A lone phenylalanine is the only aromatic residue in this mostly helical, highly charged site on a MarR family transcriptional regulator from Thermodesulfobacteriota. The binder is a nanobody, numbered sequentially along its chain rather than by an antibody convention. All structures and outcomes here are model predictions, so experiments might tell a different story.

Target: MSFIMTESLAFIVYRTAMKLRTEMLRRLKPFGVTPEQWLVLDCLAEQDGVSQRELAGRTFKDNPATTRILDKLMALGLIRRDDNNTDRRAFFIVITDKGRDLRDRILPIAEEMNEDAGRGISVENKTRLFALMNHLQKNMDGQ

Starting nanobody: DVQLVESGGGLVQPGGSLRLSCAASESIVSKYAMAWYRQGPGEQRELVAVIYLKGSTDYADSVKGRFTISRDNAKNMVYLLMSNLRPEDTAVYYCNRGFRAPWGQGTQVTVSS

Here is the predicted structure of the unmutated complex.
Amino acid sequence: MSFIMTESLAFIVYRTAMKLRTEMLRRLKPFGVTPEQWLVLDCLAEQDGVSQRELAGRTFKDNPATTRILDKLMALGLIRRDDNNTDRRAFFIVITDKGRDLRDRILPIAEEMNEDAGRGISVENKTRLFALMNHLQKNMDGQ
Amino acid sequence: DVQLVESGGGLVQPGGSLRLSCAASESIVSKYAMAWYRQGPGEQRELVAVIYLKGSTDYADSVKGRFTISRDNAKNMVYLLMSNLRPEDTAVYYCNRGFRAPWGQGTQVTVSS
Repeated sequence: MSFIMTESLAFIVYRTAMKLRTEMLRRLKPFGVTPEQWLVLDCLAEQDGVSQRELAGRTFKDNPATTRILDKLMALGLIRRDDNNTDRRAFFIVITDKGRDLRDRILPIAEEMNEDAGRGISVENKTRLFALMNHLQKNMDGQ
Repeated sequence: DVQLVESGGGLVQPGGSLRLSCAASESIVSKYAMAWYRQGPGEQRELVAVIYLKGSTDYADSVKGRFTISRDNAKNMVYLLMSNLRPEDTAVYYCNRGFRAPWGQGTQVTVSS
């Protein structure tokens, strides 16, 4: 059982992601946000005023999960929705000043975690790892 | 929104030197690990050098001892000093704060005999 799980490509990637998430959660504890909420906040700080669909595509590729995260971020006053006045149903998601200030406080912590996670991995292997992970994701987008 | 403007590329003979510069539109150089990438004709973009937030650096084996990454936080600039250039260093060079969009236009380095 456990031997088969550790031999699986998909499972080692999944377990690695879980371990990284657990460590990021620990480092984010003083700020009161989860790694998923941080990812959305950082994404909006880099490109503000995007639709929820575009945001989901850049982050989790999962609309229900993104909606849940956005609701929590709005309750914290970190983001807001602006109406699309031409039509219905689309909202643009905008980071607030409070959200941008919090993101700026977290950013050095996130950068340090990325450095820690990559310690001892060569520049060539980082490039290869990035390419391999993108390839795996593309296979899952798939058919 | 952040803009990154690379400059300093050009045509140089083998064994020559160039200094690339990267100007950021916002104060980001002191807040992020910064890196140089390159893309040769028909190739994928590859990481060349990185300078971490705490100041340590790392390099691709193909450029170790020849290239030096540095930054000037006061000027919000990142640099790549390239020496002993070889034809295989011919590429468009980009700076960024990781594998993140958007990218600048890059600066062309051509090393030709």

The nanobody meets the target through its three variable loops, CDR1, CDR2 and CDR3, and a little of its framework. Each candidate is made from the best design so far, called the reference, and compared with it. Changes are always in the binder.

## Candidate 1

What happens with Y to K at position 32 in CDR1 and Y to W at position 52 in CDR2?

The candidate ranks far worse. In the reference, Y32 hydrogen-bonds to target R103 and rests against L107 and E111, while Y52 lies on target E115 and hydrogen-bonds to K126. Lysine near R103 could be repelled, and tryptophan lacks tyrosine's hydroxyl. The candidate has no reliable pose, so its new contacts are unknown.

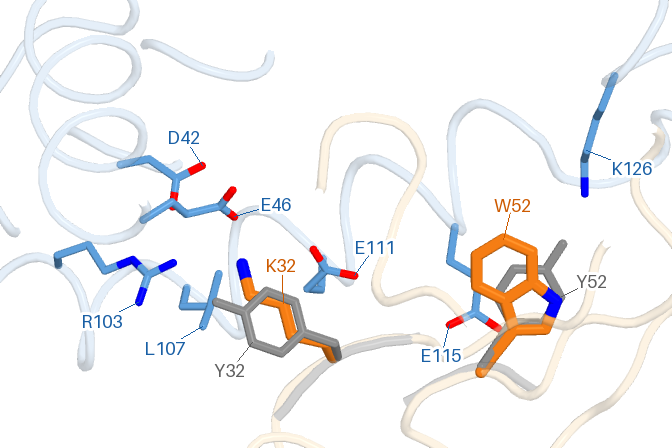
Y to K at 32 and Y to W at 52 are overlaid on the reference pose near target R103, L107, E115 and K126, with old side chains gray, new ones orange and target residues blue. Only one of the repeated predictions is pictured each time, with dashes for its possible hydrogen bonds; a bond that most other predictions lack is treated as absent in the text.

## Candidate 2

How does the binder fare with Y to T at position 52 and Y to E at position 59, both in CDR2?

Computed binding goes down sharply, and the pose becomes uncertain. Threonine is probably too short to span target E115 and K126. Y59 only grazes target V123 and E124, but a glutamate there could bring like charges together.

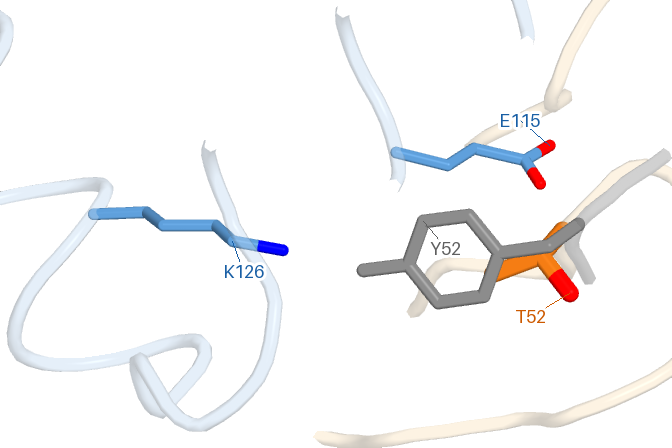
Y to T at 52 is shown with target E115 and K126.

## Candidate 3

What follows from Y to R at position 52 and L to F at its neighbor, position 53?

The predicted effect is strongly negative, with no dependable placement. Arginine might pair with target E115, but it would also approach the positive K126. Binder L53 sits against target P108, where a rigid ring may fit less easily.

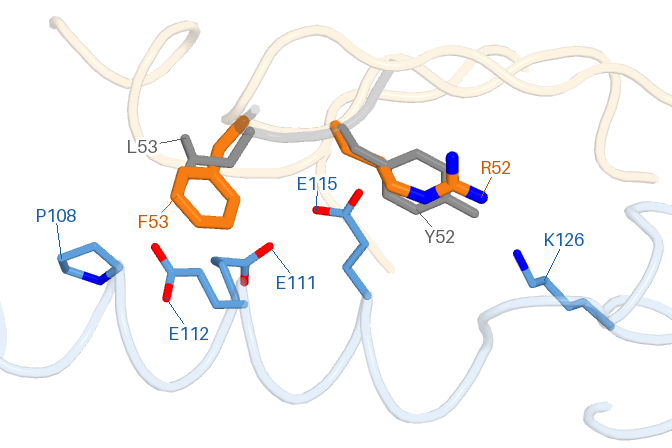
Y to R at 52 and L to F at 53 are overlaid on the reference pose near target P108, E115 and K126.

## Candidate 4

What is the effect of K to Y at position 54 in CDR2 and F to P at position 99 in CDR3?

This pair is predicted to diminish binding greatly. K54 lies against target E112, and tyrosine removes a positive charge from that acidic surface. F99 contacts the target's aromatic F130, whereas proline offers less surface and constrains the loop. Either could explain why no clear pose emerges.

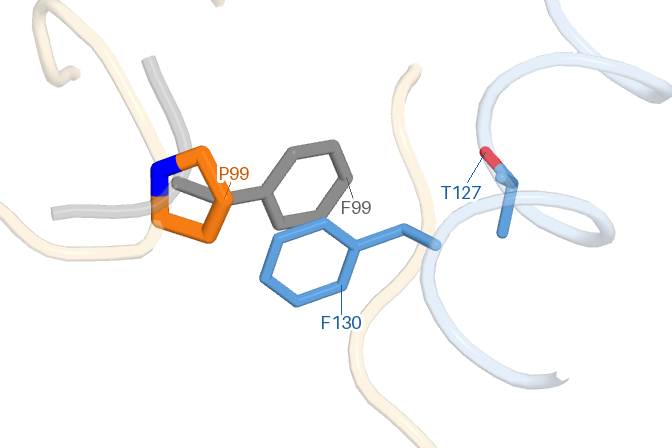
F to P at 99 is overlaid on the reference pose beside target T127 and F130.

## Candidate 5

Within CDR3, what comes of R to G at position 97 and F to V at position 99?

The candidate is expected to be a much weaker binder. Glycine cannot replace the salt bridge from R97 to target E46, and valine has less reach toward F130. The pose is unresolved, and the two losses cannot be weighed separately.

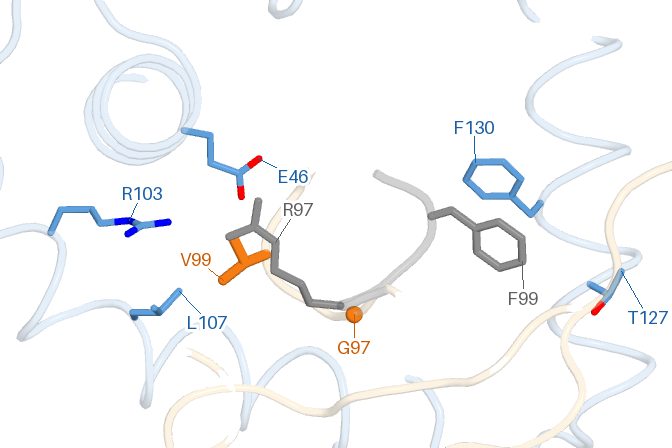
R to G at 97 and F to V at 99 are overlaid on the reference pose near target E46, R103 and F130.

## Candidate 6

Where do Y to S at position 52 and Y to W at position 59 leave the design?

It ranks worse and has no trustworthy pose. Serine keeps a hydroxyl but lacks the ring that covers target E115 and carries that hydroxyl out to K126. Whether tryptophan makes more of the faint contact with V123 and E124 is unknown.

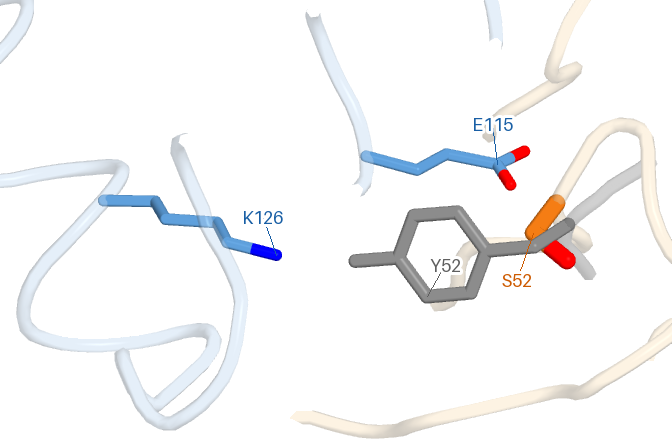
Y to S at 52 appears beside target E115 and K126.

## Candidate 7

What results from Y to N at position 52 together with R to I at position 100 in CDR3?

Computed binding goes down steeply. R100 forms salt bridges with target D42 and E46, which isoleucine cannot do, and asparagine gives up the ring on E115. These are plausible causes, though the candidate cannot be placed with confidence.

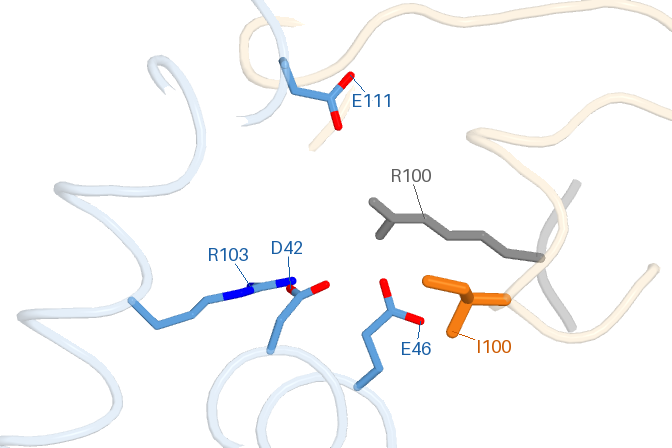
R to I at 100 is overlaid on the reference pose near target D42, E46 and R103.

## Candidate 8

How about Y to R at position 52 with R to Y at position 100?

The swap ranks far worse, without a settled pose. The binder's net charge is unchanged, but a positive group leaves target D42 and E46 and turns up near K126. This suggests that the placement of charge matters.

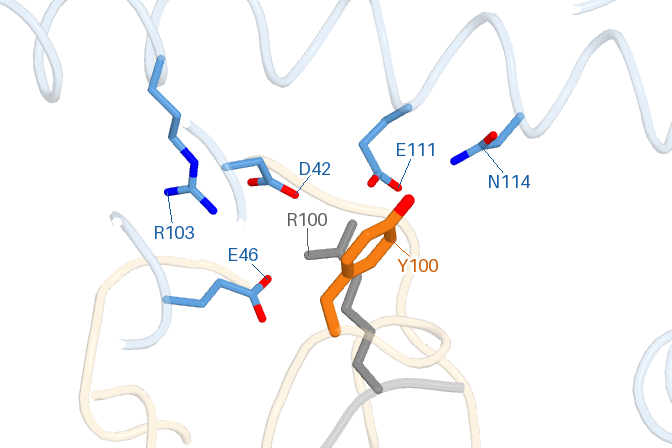
R to Y at 100 is overlaid on the reference pose near target D42, E46 and R103.

## Candidate 9

What do Y to H at position 52 and R to I at position 100 do?

Together they are predicted to diminish binding severely, and the pose is again in doubt. Histidine supplies a ring for target E115 but has less reach toward K126. Since the salt bridges to D42 and E46 also go, histidine cannot be judged alone.

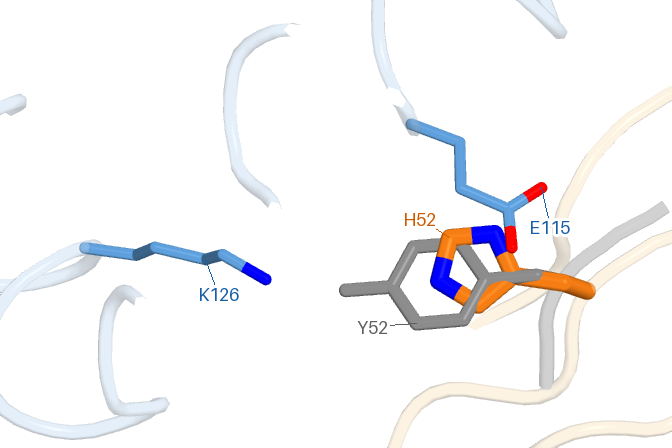
Y to H at 52 is overlaid on the reference pose beside target E115 and K126.

## Candidate 10

In CDR2, what follows L to Y at position 53 and S to H at position 56?

A much weaker binder is expected. L53 touches target P108, and the small S56 hydrogen-bonds to E115. Two rings may be hard to accommodate along this helix, although without a reliable pose that remains a guess.

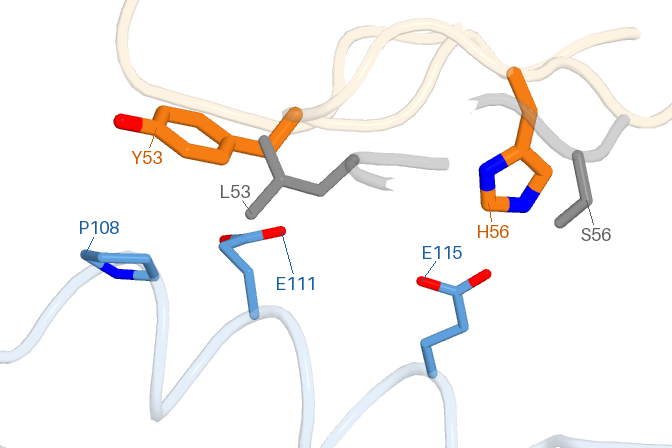
L to Y at 53 and S to H at 56 are shown with target P108, E111 and E115.

## Candidate 11

What is the outcome of L to F at position 53 and R to K at position 97?

The predicted effect is negative, and no firm pose is found. Lysine keeps the charge facing target E46 but is shorter than arginine and offers fewer hydrogen bonds. The ring beside P108 could equally be responsible.

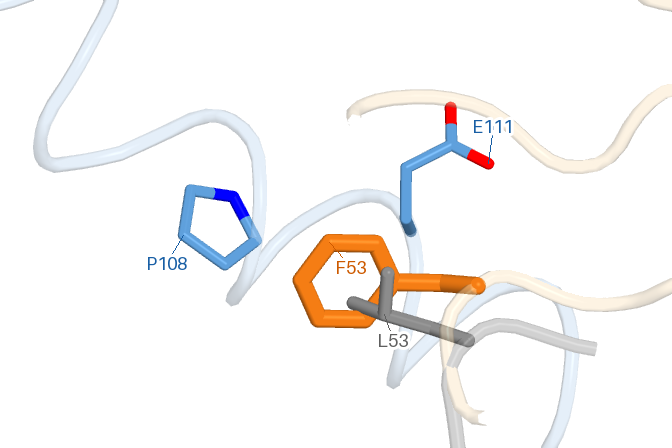
L to F at 53 is drawn with target P108 and E111.

## Candidate 12

How does the design respond to Y to W at position 32 and F to V at position 99?

It ranks far worse, and its placement is uncertain. Tryptophan is bulkier than the tyrosine lying on target L107 and lacks its hydroxyl for R103. Valine, meanwhile, removes the aromatic partner of F130.

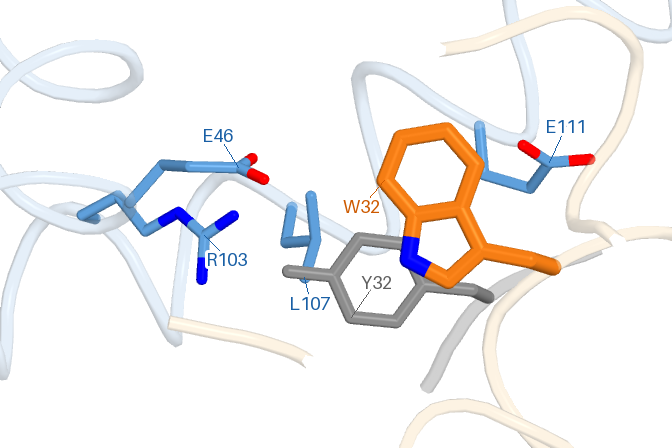
Y to W at 32 is shown among target E46, R103, L107 and E111.

## Candidate 13

What comes of K to I at position 31 in CDR1 and R to K at position 97?

Computed binding goes down a long way, leaving no convincing pose. K31 only brushes target L107 and E111, and lysine at 97 could in principle still pair with E46. The old contacts do not readily explain so large a drop.

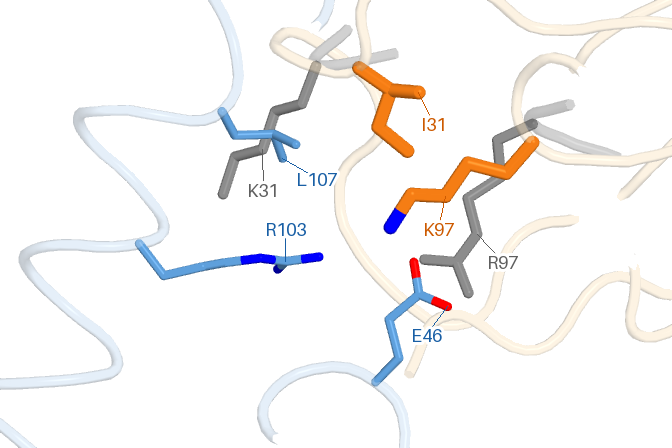
K to I at 31 and R to K at 97 are overlaid on the reference pose near target E46, R103 and L107.

## Candidate 14

What happens with A to S at position 33 in CDR1 and K to R at position 54?

The pair is predicted to boost binding greatly and becomes the reference. S33 keeps alanine's backbone hydrogen bond to target E111. Where K54 simply lay against E112, R54 also hydrogen-bonds to that residue's backbone, leans on E115 and forms salt bridges with E115 and D116. Binder A60 gains contact with target V123 too.

Arginine's broad charged tip can engage several acceptors at once, which likely suits this acidic helix. The serine may also contribute, since neither change is tested alone.

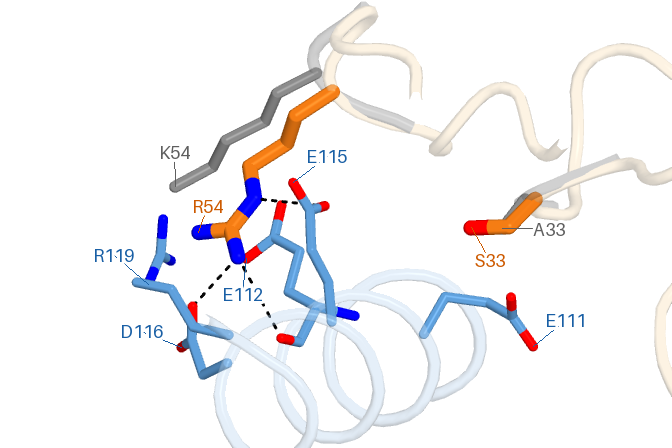
A to S at 33 and K to R at 54 are shown with target E111, E112, E115 and D116.

## Candidate 15

What is the effect of S to R at position 56 and F to W at position 99?

Computed binding goes up, and both changes are carried forward. R56 replaces serine's hydrogen bond to target E115 with packing and a salt bridge, although it comes near the positive R119 and binder R54 stops packing on E115. W99 touches target T127 and F130, as phenylalanine does in the previous reference. The added charge pair, the larger ring or both may account for the gain.

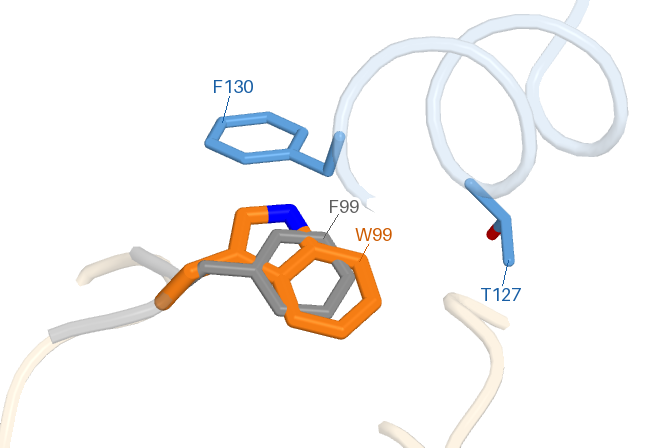
F to W at 99 appears with target T127 and F130.

## Candidate 16

How do Y to F at position 52 and R to S at position 54 affect the design?

The candidate ranks worse, so the reference stays. F52 still lies on target E115 but has no hydroxyl for K126. S54 hydrogen-bonds to E115, giving up arginine's contacts with E112 and its salt bridges to E115 and D116. Binder D58 also trades its salt bridge with K126 for contact with V123. The lost polar contacts probably outweigh the relief of removing a positive charge near target R119.

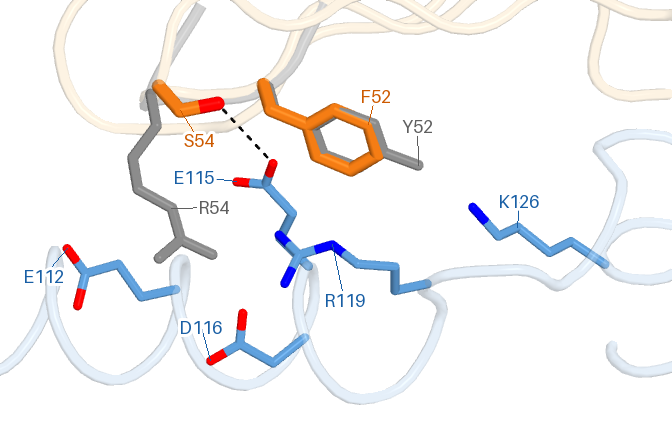
Y to F at 52 and R to S at 54 are shown with target E112, E115, D116 and K126.

## Candidate 17

What results from D to E at position 58 in CDR2 and G to L at position 98 in CDR3?

The predicted effect is positive, making this the new reference. One carbon longer than aspartate, E58 keeps the salt bridge to target K126 while also resting on V123. Neither glycine nor leucine at 98 touches the target consistently, so any effect there may be indirect.

Binder Y32 loses a hydrogen bond to target E46, and framework L47 loses its contact with K126 and its backbone hydrogen bond to T127. The contacts therefore explain the gain only partly.

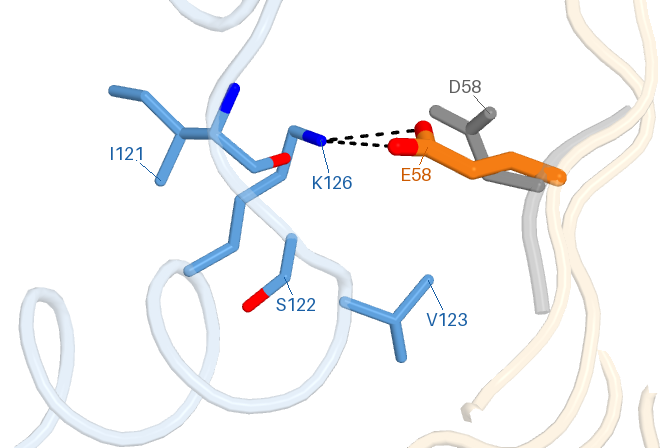
D to E at 58 is drawn beside target V123 and K126.

## Candidate 18

Where do R to Y at position 56 and W to V at position 99 lead?

This candidate is expected to be a far weaker binder and is not kept. Y56 merely skims target E115, with no salt bridge. W99 lies against K126 and F130 in the reference, whereas V99 makes no lasting contact. Binder E58 also slips off V123. Lost charge pairing and lost packing probably both matter.

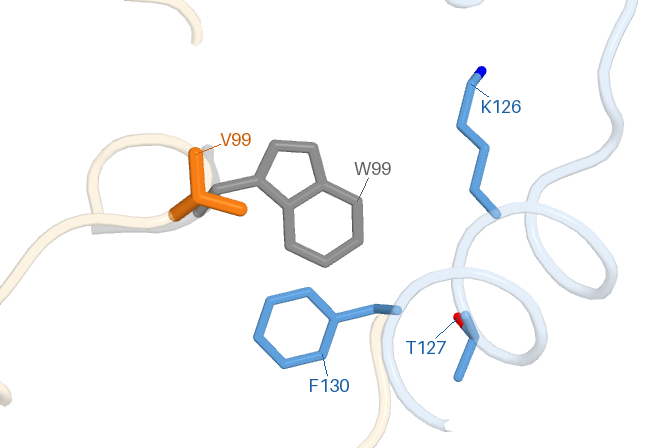
W to V at 99 is shown with target K126, T127 and F130.

## What this target wants

Candidate 17 is the best design overall and ranks far better than the start, with a confidently predicted interface. It carries S33, R54, R56, E58, L98 and W99.

Final nanobody: DVQLVESGGGLVQPGGSLRLSCAASESIVSKYSMAWYRQGPGEQRELVAVIYLRGRTEYADSVKGRFTISRDNAKNMVYLLMSNLRPEDTAVYYCNRLWRAPWGQGTQVTVSS

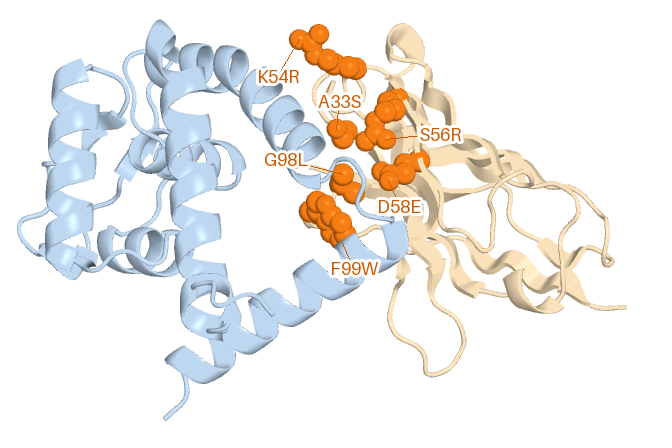
The final complex shows the target in pale blue, the binder in pale orange and the side chains that differ from the start as orange spheres.

The predictions favor arginines facing the target's acidic patches: binder R97 at E46, R100 at D42 and E46, R54 at E112, and R56 at E115. Binder S33 adds hydrogen bonds to E111, while the target's positive K126 is met by E58, which also reaches V123. Some contacts vary between models: in the final one, R54 and Y52 keep their packing but not their earlier polar bonds.

Around these charges, the predictions favor a large aromatic at binder position 99 against target F130, tyrosines at 32 and 52 against L107 and E115, and leucine at 53 against P108. Framework L47 and D61 hold the edge at target V123 and E124.

They disfavor small side chains at 99, rings at 53 or 56, anything tried in place of arginine at 97 or 100, and replacement of the tyrosines at 32 and 52. Because every candidate carries two changes, these preferences are inferred from pairs rather than established one position at a time.